Changes to a nanobody directed at an HxlR-type helix-turn-helix protein

The target is an HTH hxlR-type domain-containing protein from the Bacteroidota/Chlorobiota group.

Target sequence: MFVCSPETCPVTYTTSIIGGRWKPIIIYLISEGICRFGDMQRSMPLITKTMLTQELRDLERNGIIHRQVFAEIPPRVEYSLTDWGKKTLPVLQAMAVWGNEFRAKQ

Starting nanobody, numbered sequentially along the chain: EVQLVESGGGLVQPGGSLRLSCVGSGRDISDLRMGWYRQAPGQEPEFLARILPGGFTKYADSVKGRFTISRDLAKSTVYLQMDYLKPEDTAVYYCNAQEWFSPPLAWGQGTQVTVSS

In silico complex, binder last:
């Protein structure tokens, strides 16, 4: 009997929520106050609008970020980290430390 | 490896202005988060300002409106313009460089700013 599968493994579950090519970068940018779609896109010139839209939707669906619409003309939309989103930062920082050490040794 | 050298500190009267410079070498600073901090004797370092690779700035509340961070990528230099200086601004000022999520890659040696009449 397996103790850990993709659905029950905490590490696999974590990477399914905040892993991938763009989600860690998006979380970082929002944590630094880059909270509008256009500003995020300018900070990540290789991301397409379609990909950024999908990545933000996924993070919102999973409760990592909060999307707020301010009633203006045109409407202003801002993203922020939820309480759970803020708790991802130490995890991503640990991954960065490991990744930098591993890359330096290759 | 990035190396940072601060300059521009000195003695100035209250209400005066100074512009600090942080020259980076060994690596292109355009892809780095660059920050300014200060430390007075016997106190913890205080964050002042930082600029991200995309040019987005952030300031500590204590200096917002008085200090301005900027950069000149052609000269590999980050600046801290300090206006309306007060005796409380007396400290050693440091710049640093940092990559995503990582601890700072480098710190400068510091430059002394003294504000007194």
């Amino acid at each position: 009997m397996f103790v850990c599968s993709p659905e029950t493994c905490p590490v696999t579950y974590t990477t399914s929520i905040i892993g991938g090519r763009w989600k860690p970068i998006i979380i970082y940018l929002i944590s630094e106050g880059i909270c509008r779609f256009g500003d995020m896109q300018r900070s990540m010139p290789l991301i397409t609008k379609t990909m950024l839209t999908q990545e933000l939707r996924d993070l919102e669906r999973n409760g990592i970020i909060h999307r707020q619409v301010f009633a203006e003309i045109p409407p202003r939309v801002e993203y922020s980290l939820t309480d759970w989103g803020k708790k991802t930062l130490p995890v991503l920082q640990a991954m960065a430390v490991w990744g930098n050490e591993f890359r330096a040794k290759q | 490896e990035v190396q940072l050298v601060e300059s521009g500190g000195g003695l100035v009267q209250p209400g005066g202005s100074l512009r600090l410079s942080c020259v980076g070498s060994g690596r292109d600073i355009s892809d780095l988060r660059m920050g300014w901090y200060r430390q007075a004797p016997g106190q913890e370092p205080e964050f002042l300002a930082r600029i991200l690779p995309g040019g987005f700035t952030k300031y500590a509340d204590s200096v917002k409106g008085r200090f301005t961070i900027s950069r000149d990528l052609a000269k590999s230099t980050v600046y801290l313009q300090m206006d309306y200086l007060k005796p409380e601004d007396t400290a050693v000022y440091y710049c640093n460089a940092q990559e995503w999520f990582s601890p700072p890659l480098a710190w400068g040696q510091g430059t002394q700013v003294t504000v007194s009449s």

Every structure here, and every gain, loss or lack of change, is a computed estimate rather than a measurement.

1. We begin with R33N, L52N, F56R and F101V, a combination predicted to be deleterious. In the starting binder, Arg33 of CDR1 forms a salt bridge with target Glu32. In CDR2, Leu52 rests against target Glu32 and Ile34, and Phe56 against Ile34 and Asp39. Phe101 of CDR3 lies among target Pro24, Tyr28, Leu92 and Gln93. The mutant gives up a charge pair and much nonpolar surface at once, and cannot be placed reliably. The starting design remains the incumbent, our best so far.

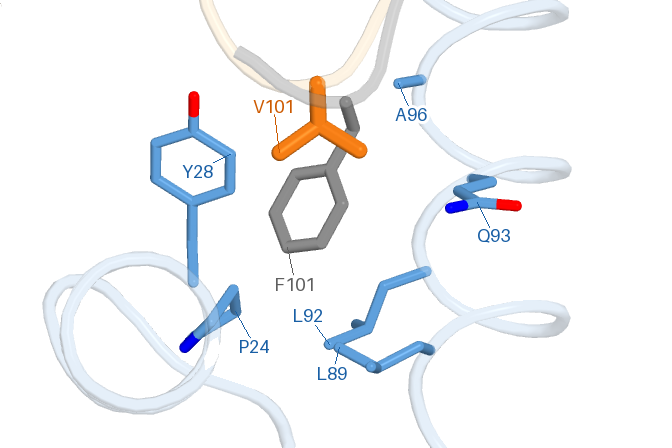
F101V overlaid on the earlier pose near target Pro24, Tyr28, Leu92 and Gln93, with the old side chain gray, the new one orange and target residues blue. In every panel, a dashed line is a polar contact in that particular model; a bond that most other predictions lack is treated as absent in the text.

2. G54A, in CDR2, is predicted to be beneficial. Glycine makes no lasting contact, whereas the alanine methyl meets target Ser43, and binder Phe101 now also reaches target Leu89. Alanine may fill a small gap while steadying the loop. This mutant becomes the incumbent.

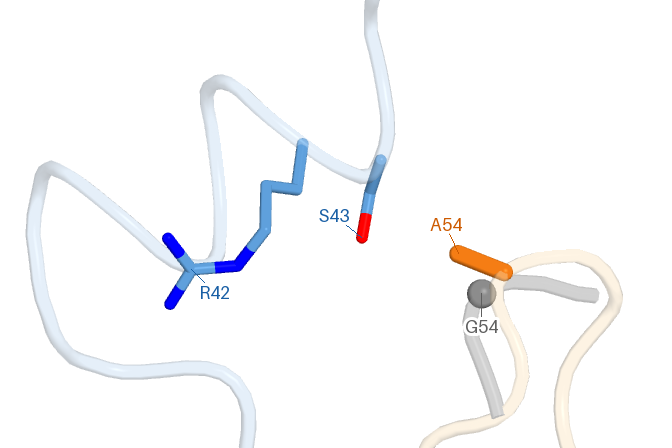
G54A beside target Arg42 and Ser43.

3. Next come L32Y, A54G, G55N and Q98R, and the set is predicted to be harmful. Binder positions 32, 55 and 98 have no consistent target contact in the incumbent, while A54G removes the methyl at target Ser43. That reversal probably contributes, but with no trustworthy pose we cannot apportion the loss. We keep the incumbent.

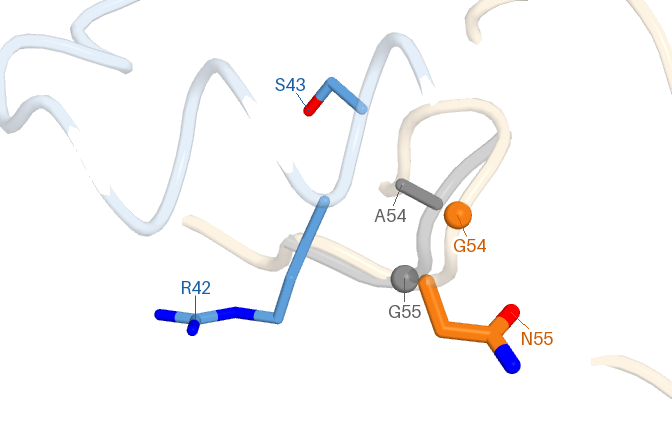
A54G and G55N with target Arg42 and Ser43.

4. The mutant carrying R33K, F56N, W100A and F101Y is predicted to be advantageous. Binder Lys33 preserves the salt bridge to target Glu32. Asn56 keeps target Ile34 but loses Asp39, and Ala100 keeps target Tyr28 but loses Ile25. Tyr101 lies against target Pro24, Tyr28, Leu92 and Gln93, giving up Leu89 and a backbone hydrogen bond to Gln93, but forming hydrogen bonds to the backbone of Pro24 and Tyr28. A ring that also anchors a hydroxyl is an appealing explanation, though no change is isolated. All four go forward.

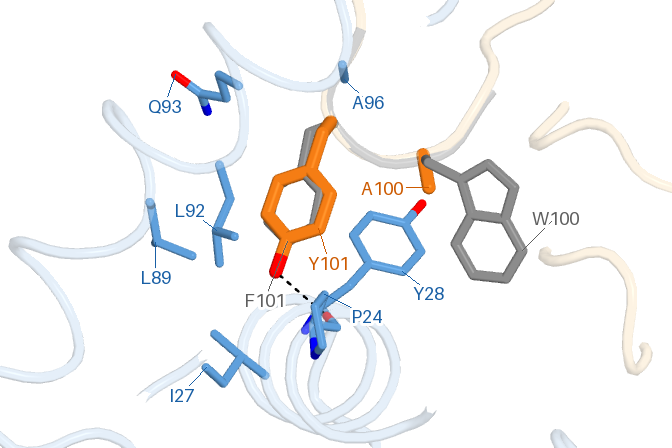
F101Y and W100A near target Pro24, Tyr28, Leu92 and Gln93.

5. N56F is predicted to be helpful. Where asparagine meets only target Ile34, the restored phenylalanine spans Ile34 and Asp39, presumably covering the nonpolar isoleucine better. So the previous mutant seems to have gained despite its asparagine. Phe56 joins the incumbent.

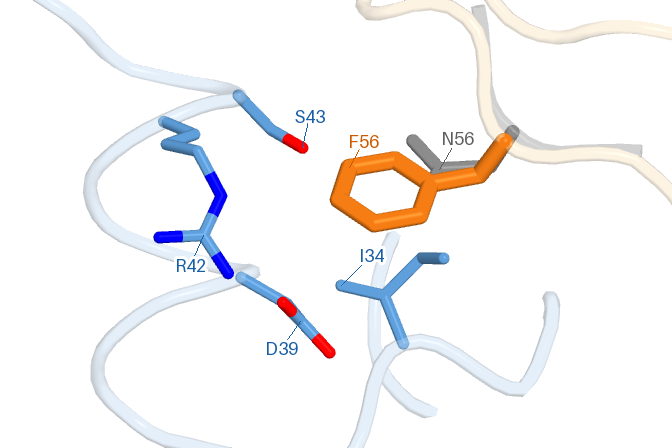
N56F beside target Ile34, Asp39, Arg42 and Ser43.

6. At the same position, F56S is predicted to be strongly damaging. Serine only grazes target Ile34 and no longer reaches Asp39. A new hydrogen bond from binder Glu99 to target Asn100 apparently cannot make up for the missing ring, so Phe56 stays.

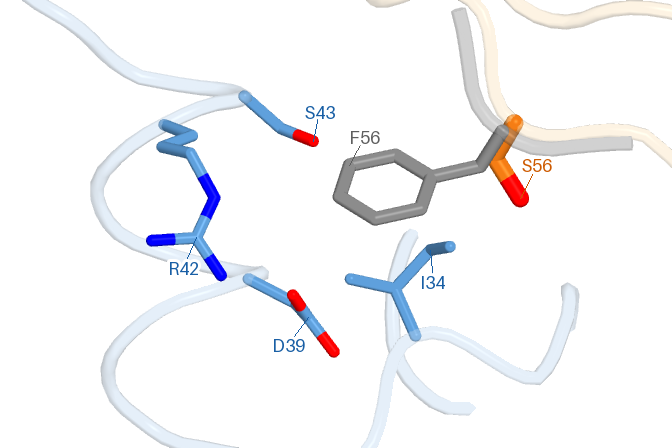
F56S beside target Ile34, Asp39, Arg42 and Ser43.

7. Pairing F56Y with S102A is predicted to be neutral. Tyr56 keeps the ring against target Ile34 and Asp39 and adds hydrogen bonds to Asp39 and Arg42. In CDR3, Ala102 loses serine's hydrogen bond to target Asn100 and only brushes that residue and Ala96. Meanwhile binder Glu99 bonds to target Asn100, and binder Pro103 meets target Val97. Gains and losses may cancel, or each may be small. The incumbent stands.

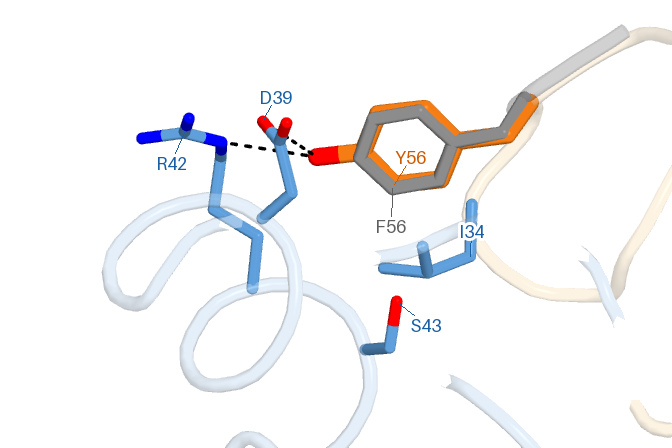
F56Y with target Ile34, Asp39, Arg42 and Ser43.

8. For L52T, A54Y, F56Y and A100F, the result is predicted to be severely deleterious. The binder trades away the leucine on target Glu32 and Ile34, and puts rings where alanines meet target Ser43 and Tyr28. No dependable pose emerges. Since Tyr56 has appeared in a neutral mutant, suspicion falls more on the other changes. None is kept.

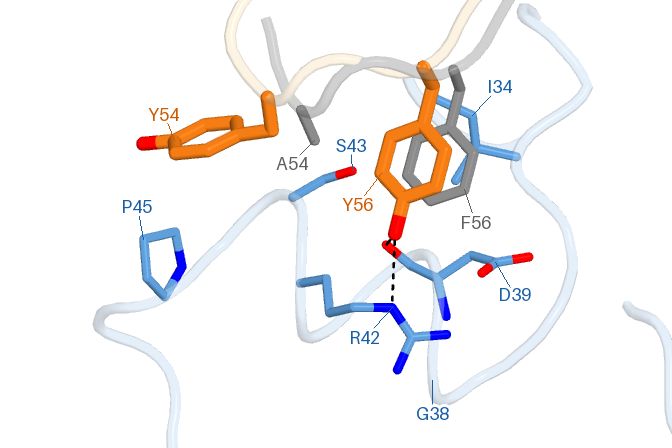
F56Y and A54Y near target Ile34, Asp39, Arg42 and Ser43.

9. Two neighboring CDR3 changes, E99L and A100P, are predicted to be beneficial. Binder Glu99 gives up a salt bridge with target Arg103, and leucine makes only glancing contact with Arg103 and Asn100. Binder Pro100 sits against target Tyr28, as alanine does. The contacts do not explain the gain. Proline may stiffen the loop in a useful shape, but we cannot separate the two changes. Both enter the incumbent.

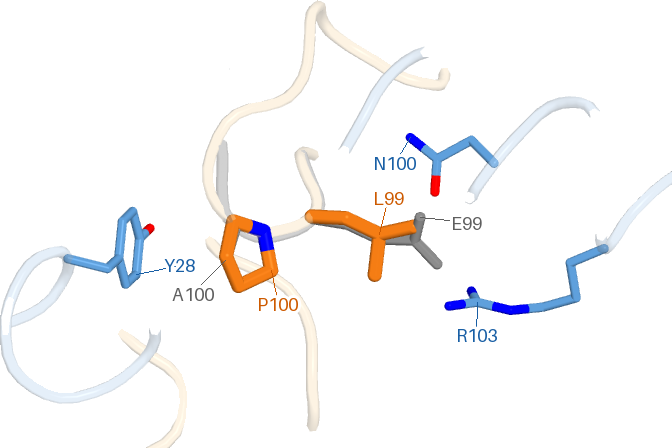
A100P and E99L with target Tyr28, Asn100 and Arg103.

10. Combining A54G, P100W, Y101F and L105A is predicted to be very harmful. The binder loses the methyl at target Ser43, the proline at Tyr28 and the hydroxyl that bonds to the target backbone. Its Leu105 has no regular contact to lose. The first three changes restore starting residues, plausibly undoing earlier gains, although the pose is too uncertain to tell. The incumbent is retained.

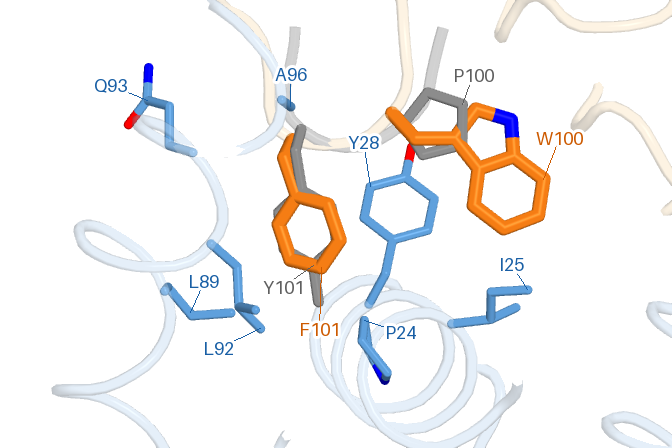
Y101F and P100W near target Pro24, Ile25, Tyr28 and Leu92.

11. L52V, F56L, P100V and Y101K together are predicted to be highly damaging. Smaller side chains replace both CDR2 residues covering target Ile34, valine replaces the proline on target Tyr28, and a charged lysine replaces the ring beside target Pro24 and Leu92. Weakening both patches is a likely cause, but the model finds no convincing placement. We drop this mutant.

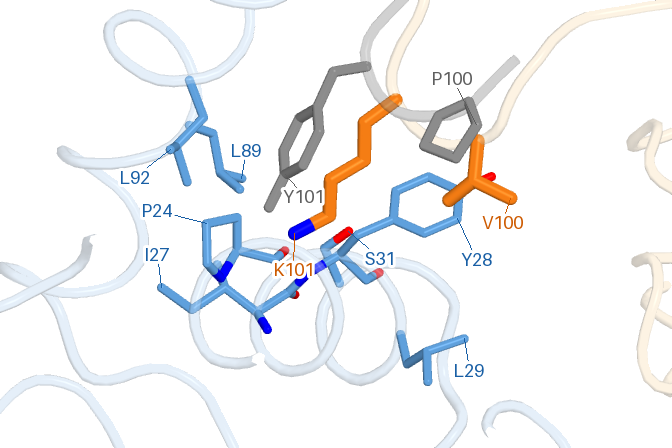
Y101K and P100V overlaid on the earlier pose near target Pro24, Tyr28, Leu29 and Leu92.

12. Now take R50G, A54R, L99R and Y101L, predicted to be strongly deleterious. Removing Arg50 from CDR2 costs a salt bridge to target Glu32 and a hydrogen bond to its backbone. Binder Leu101 still meets target Tyr28, Leu92 and Gln93, but loses Pro24 and the backbone bonds, while Arg99 hardly reaches target Asn100. There are gains too: binder Arg54 bonds to the backbone of target Arg42, and binder Lys58 pairs with Glu32. They seem poor substitutes for the lost anchors, and the incumbent holds.

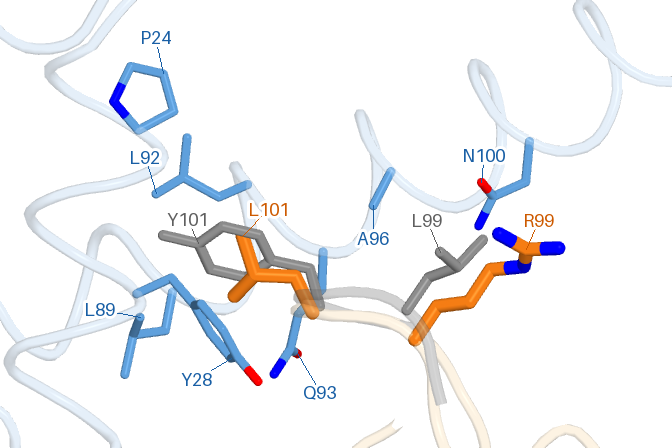
Y101L and L99R near target Pro24, Tyr28, Leu92 and Asn100.

13. On its own, L52Y is predicted to be very harmful. Tyrosine keeps leucine's contacts with target Glu32 and Ile34 and even adds a hydrogen bond to Glu32. But binder Arg50 loses both its salt bridge and its backbone bond to that glutamate. The larger ring appears to displace a more valuable partner, so Leu52 remains.

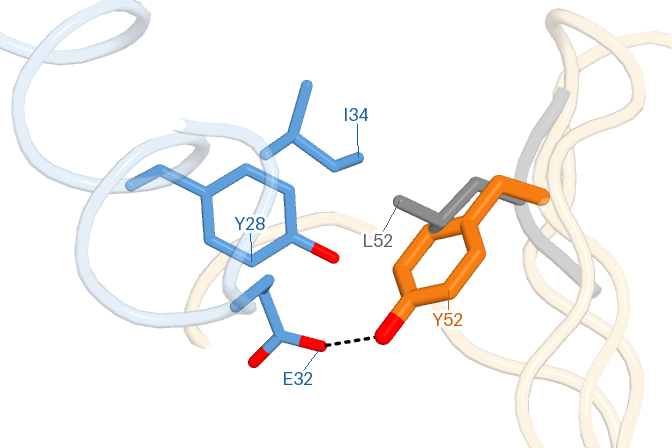
L52Y with target Tyr28, Glu32 and Ile34.

14. The single change Y101S is predicted to be severely damaging. Serine has a hydroxyl too, but is probably too short to reach the backbone of target Pro24 and Tyr28 or to fill the space beside Leu92 and Gln93. This change alone leaves the binder without a reliable pose. We keep Tyr101.

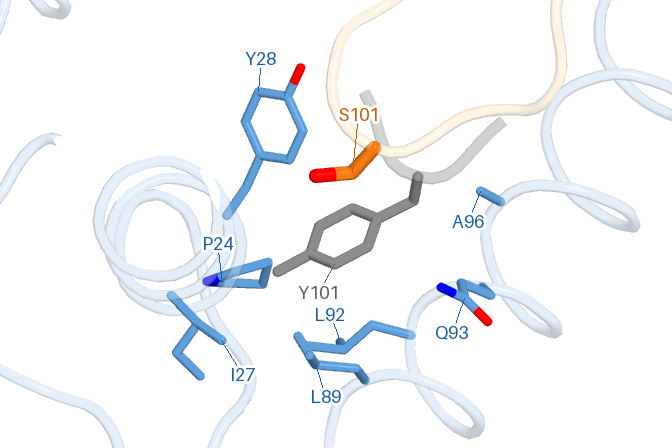
Y101S overlaid on the earlier pose among target Pro24, Tyr28, Leu92 and Gln93.

15. With F56I, L99W, Y101S and S102V, the outcome is predicted to be highly deleterious. The binder loses its rings at target Ile34 and Tyr28 and its serine hydroxyl at Asn100, while gaining bulk at the lightly engaged position 99. Again the placement is uncertain. Y101S alone produces a large loss, so we learn little about its companions, and the incumbent stays.

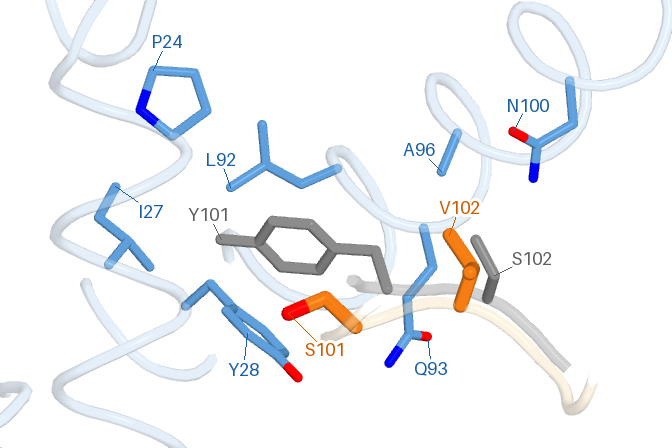
Y101S and S102V overlaid on the earlier pose near target Pro24, Tyr28, Ala96 and Asn100.

16. The set L52M, L99R, P100G and Y101F is predicted to be strongly harmful. Binder Met52 keeps target Glu32 but exchanges Ile34 for Tyr28. Arg99 scarcely meets target Asn100, and Gly100 nearly lets go of Tyr28. Phe101 lies against target Ile27, Tyr28, Leu89, Leu92 and Gln93, yet loses Pro24 and the backbone hydrogen bonds. A looser loop and a missing hydroxyl could both contribute. Nothing is carried forward.

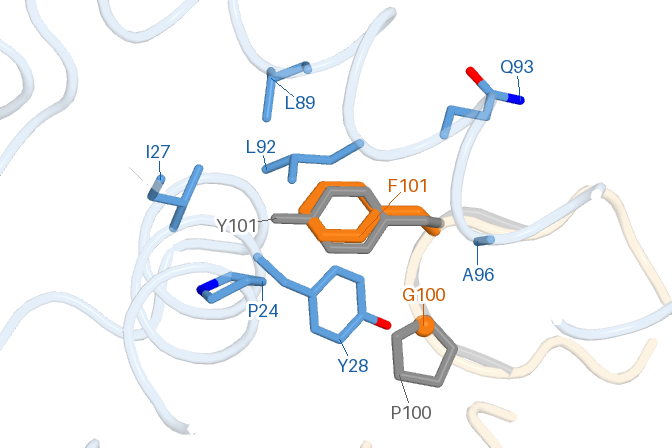
Y101F and P100G near target Pro24, Ile27, Tyr28, Leu89 and Leu92.

17. Y101I is predicted to be very damaging. Isoleucine still contacts target Tyr28, Leu92 and Gln93, but misses Pro24 and cannot make tyrosine's hydrogen bonds. Taken with the serine mutant, this suggests that neither a nonpolar side chain nor a hydroxyl is enough without the ring's reach. The incumbent keeps its tyrosine.

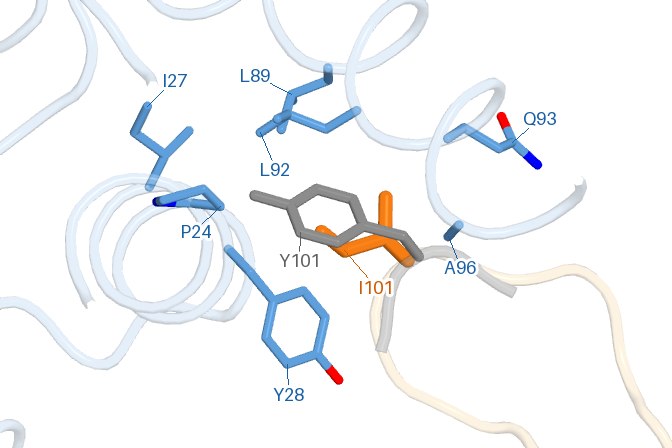
Y101I among target Pro24, Tyr28, Leu92 and Gln93.

18. A54Q is predicted to be severely harmful. Glutamine meets target Ser43 just as alanine does, but over in CDR3, binder Tyr101 gains a contact with target Ala96 and loses its hydrogen bond to the backbone of Tyr28. The longer side chain may nudge the whole binder out of position, though these modest shifts do not fully explain so large a loss. Ala54 stays.

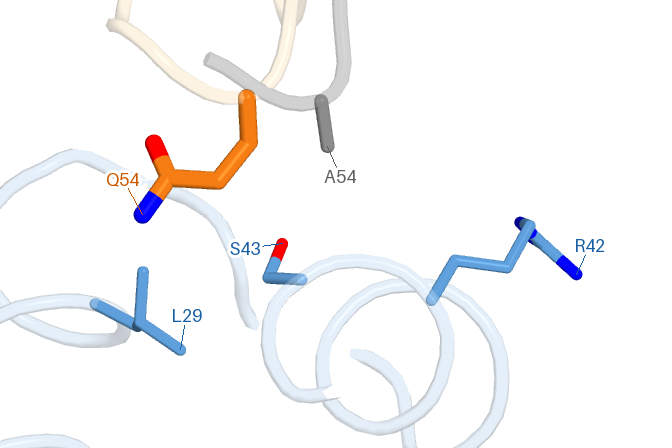
A54Q with target Leu29, Arg42 and Ser43.

The best design overall is mutant 9, which differs from the start by R33K, G54A, E99L, W100P and F101Y. It is predicted to be far better than the starting nanobody, and its interface is modelled with confidence.

Final sequence: EVQLVESGGGLVQPGGSLRLSCVGSGRDISDLKMGWYRQAPGQEPEFLARILPAGFTKYADSVKGRFTISRDLAKSTVYLQMDYLKPEDTAVYYCNAQLPYSPPLAWGQGTQVTVSS

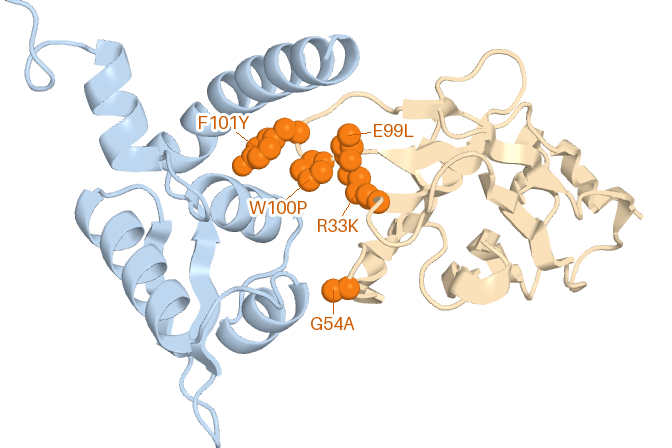
The whole final complex, with the target pale blue, the binder pale orange and side chains that differ from the start as orange spheres.

So what does this target want? The predictions favor tyrosine at binder position 101, with its ring among the helical target residues Pro24, Tyr28, Leu92 and Gln93 and its hydroxyl bonded to the backbone. They favor another aromatic ring at position 56, over the target's loop residue Ile34 and nearby Asp39. Phenylalanine serves there, and tyrosine appears tolerated. Target Glu32 is met by positive charge from binder Lys33 and Arg50, with Leu52 compact enough to leave the arginine in place. Against target Ser43, position 54 does best with alanine.

The support is less direct for binder Leu99 and Pro100, favored as a pair, and for Ser102, which bonds to target Asn100 but may be replaceable. The predictions argue against small or non-aromatic side chains at 56 and 101, a bulky ring at 52 and a long side chain at 54. They also discourage adding a hydrogen bond at the cost of an established anchor.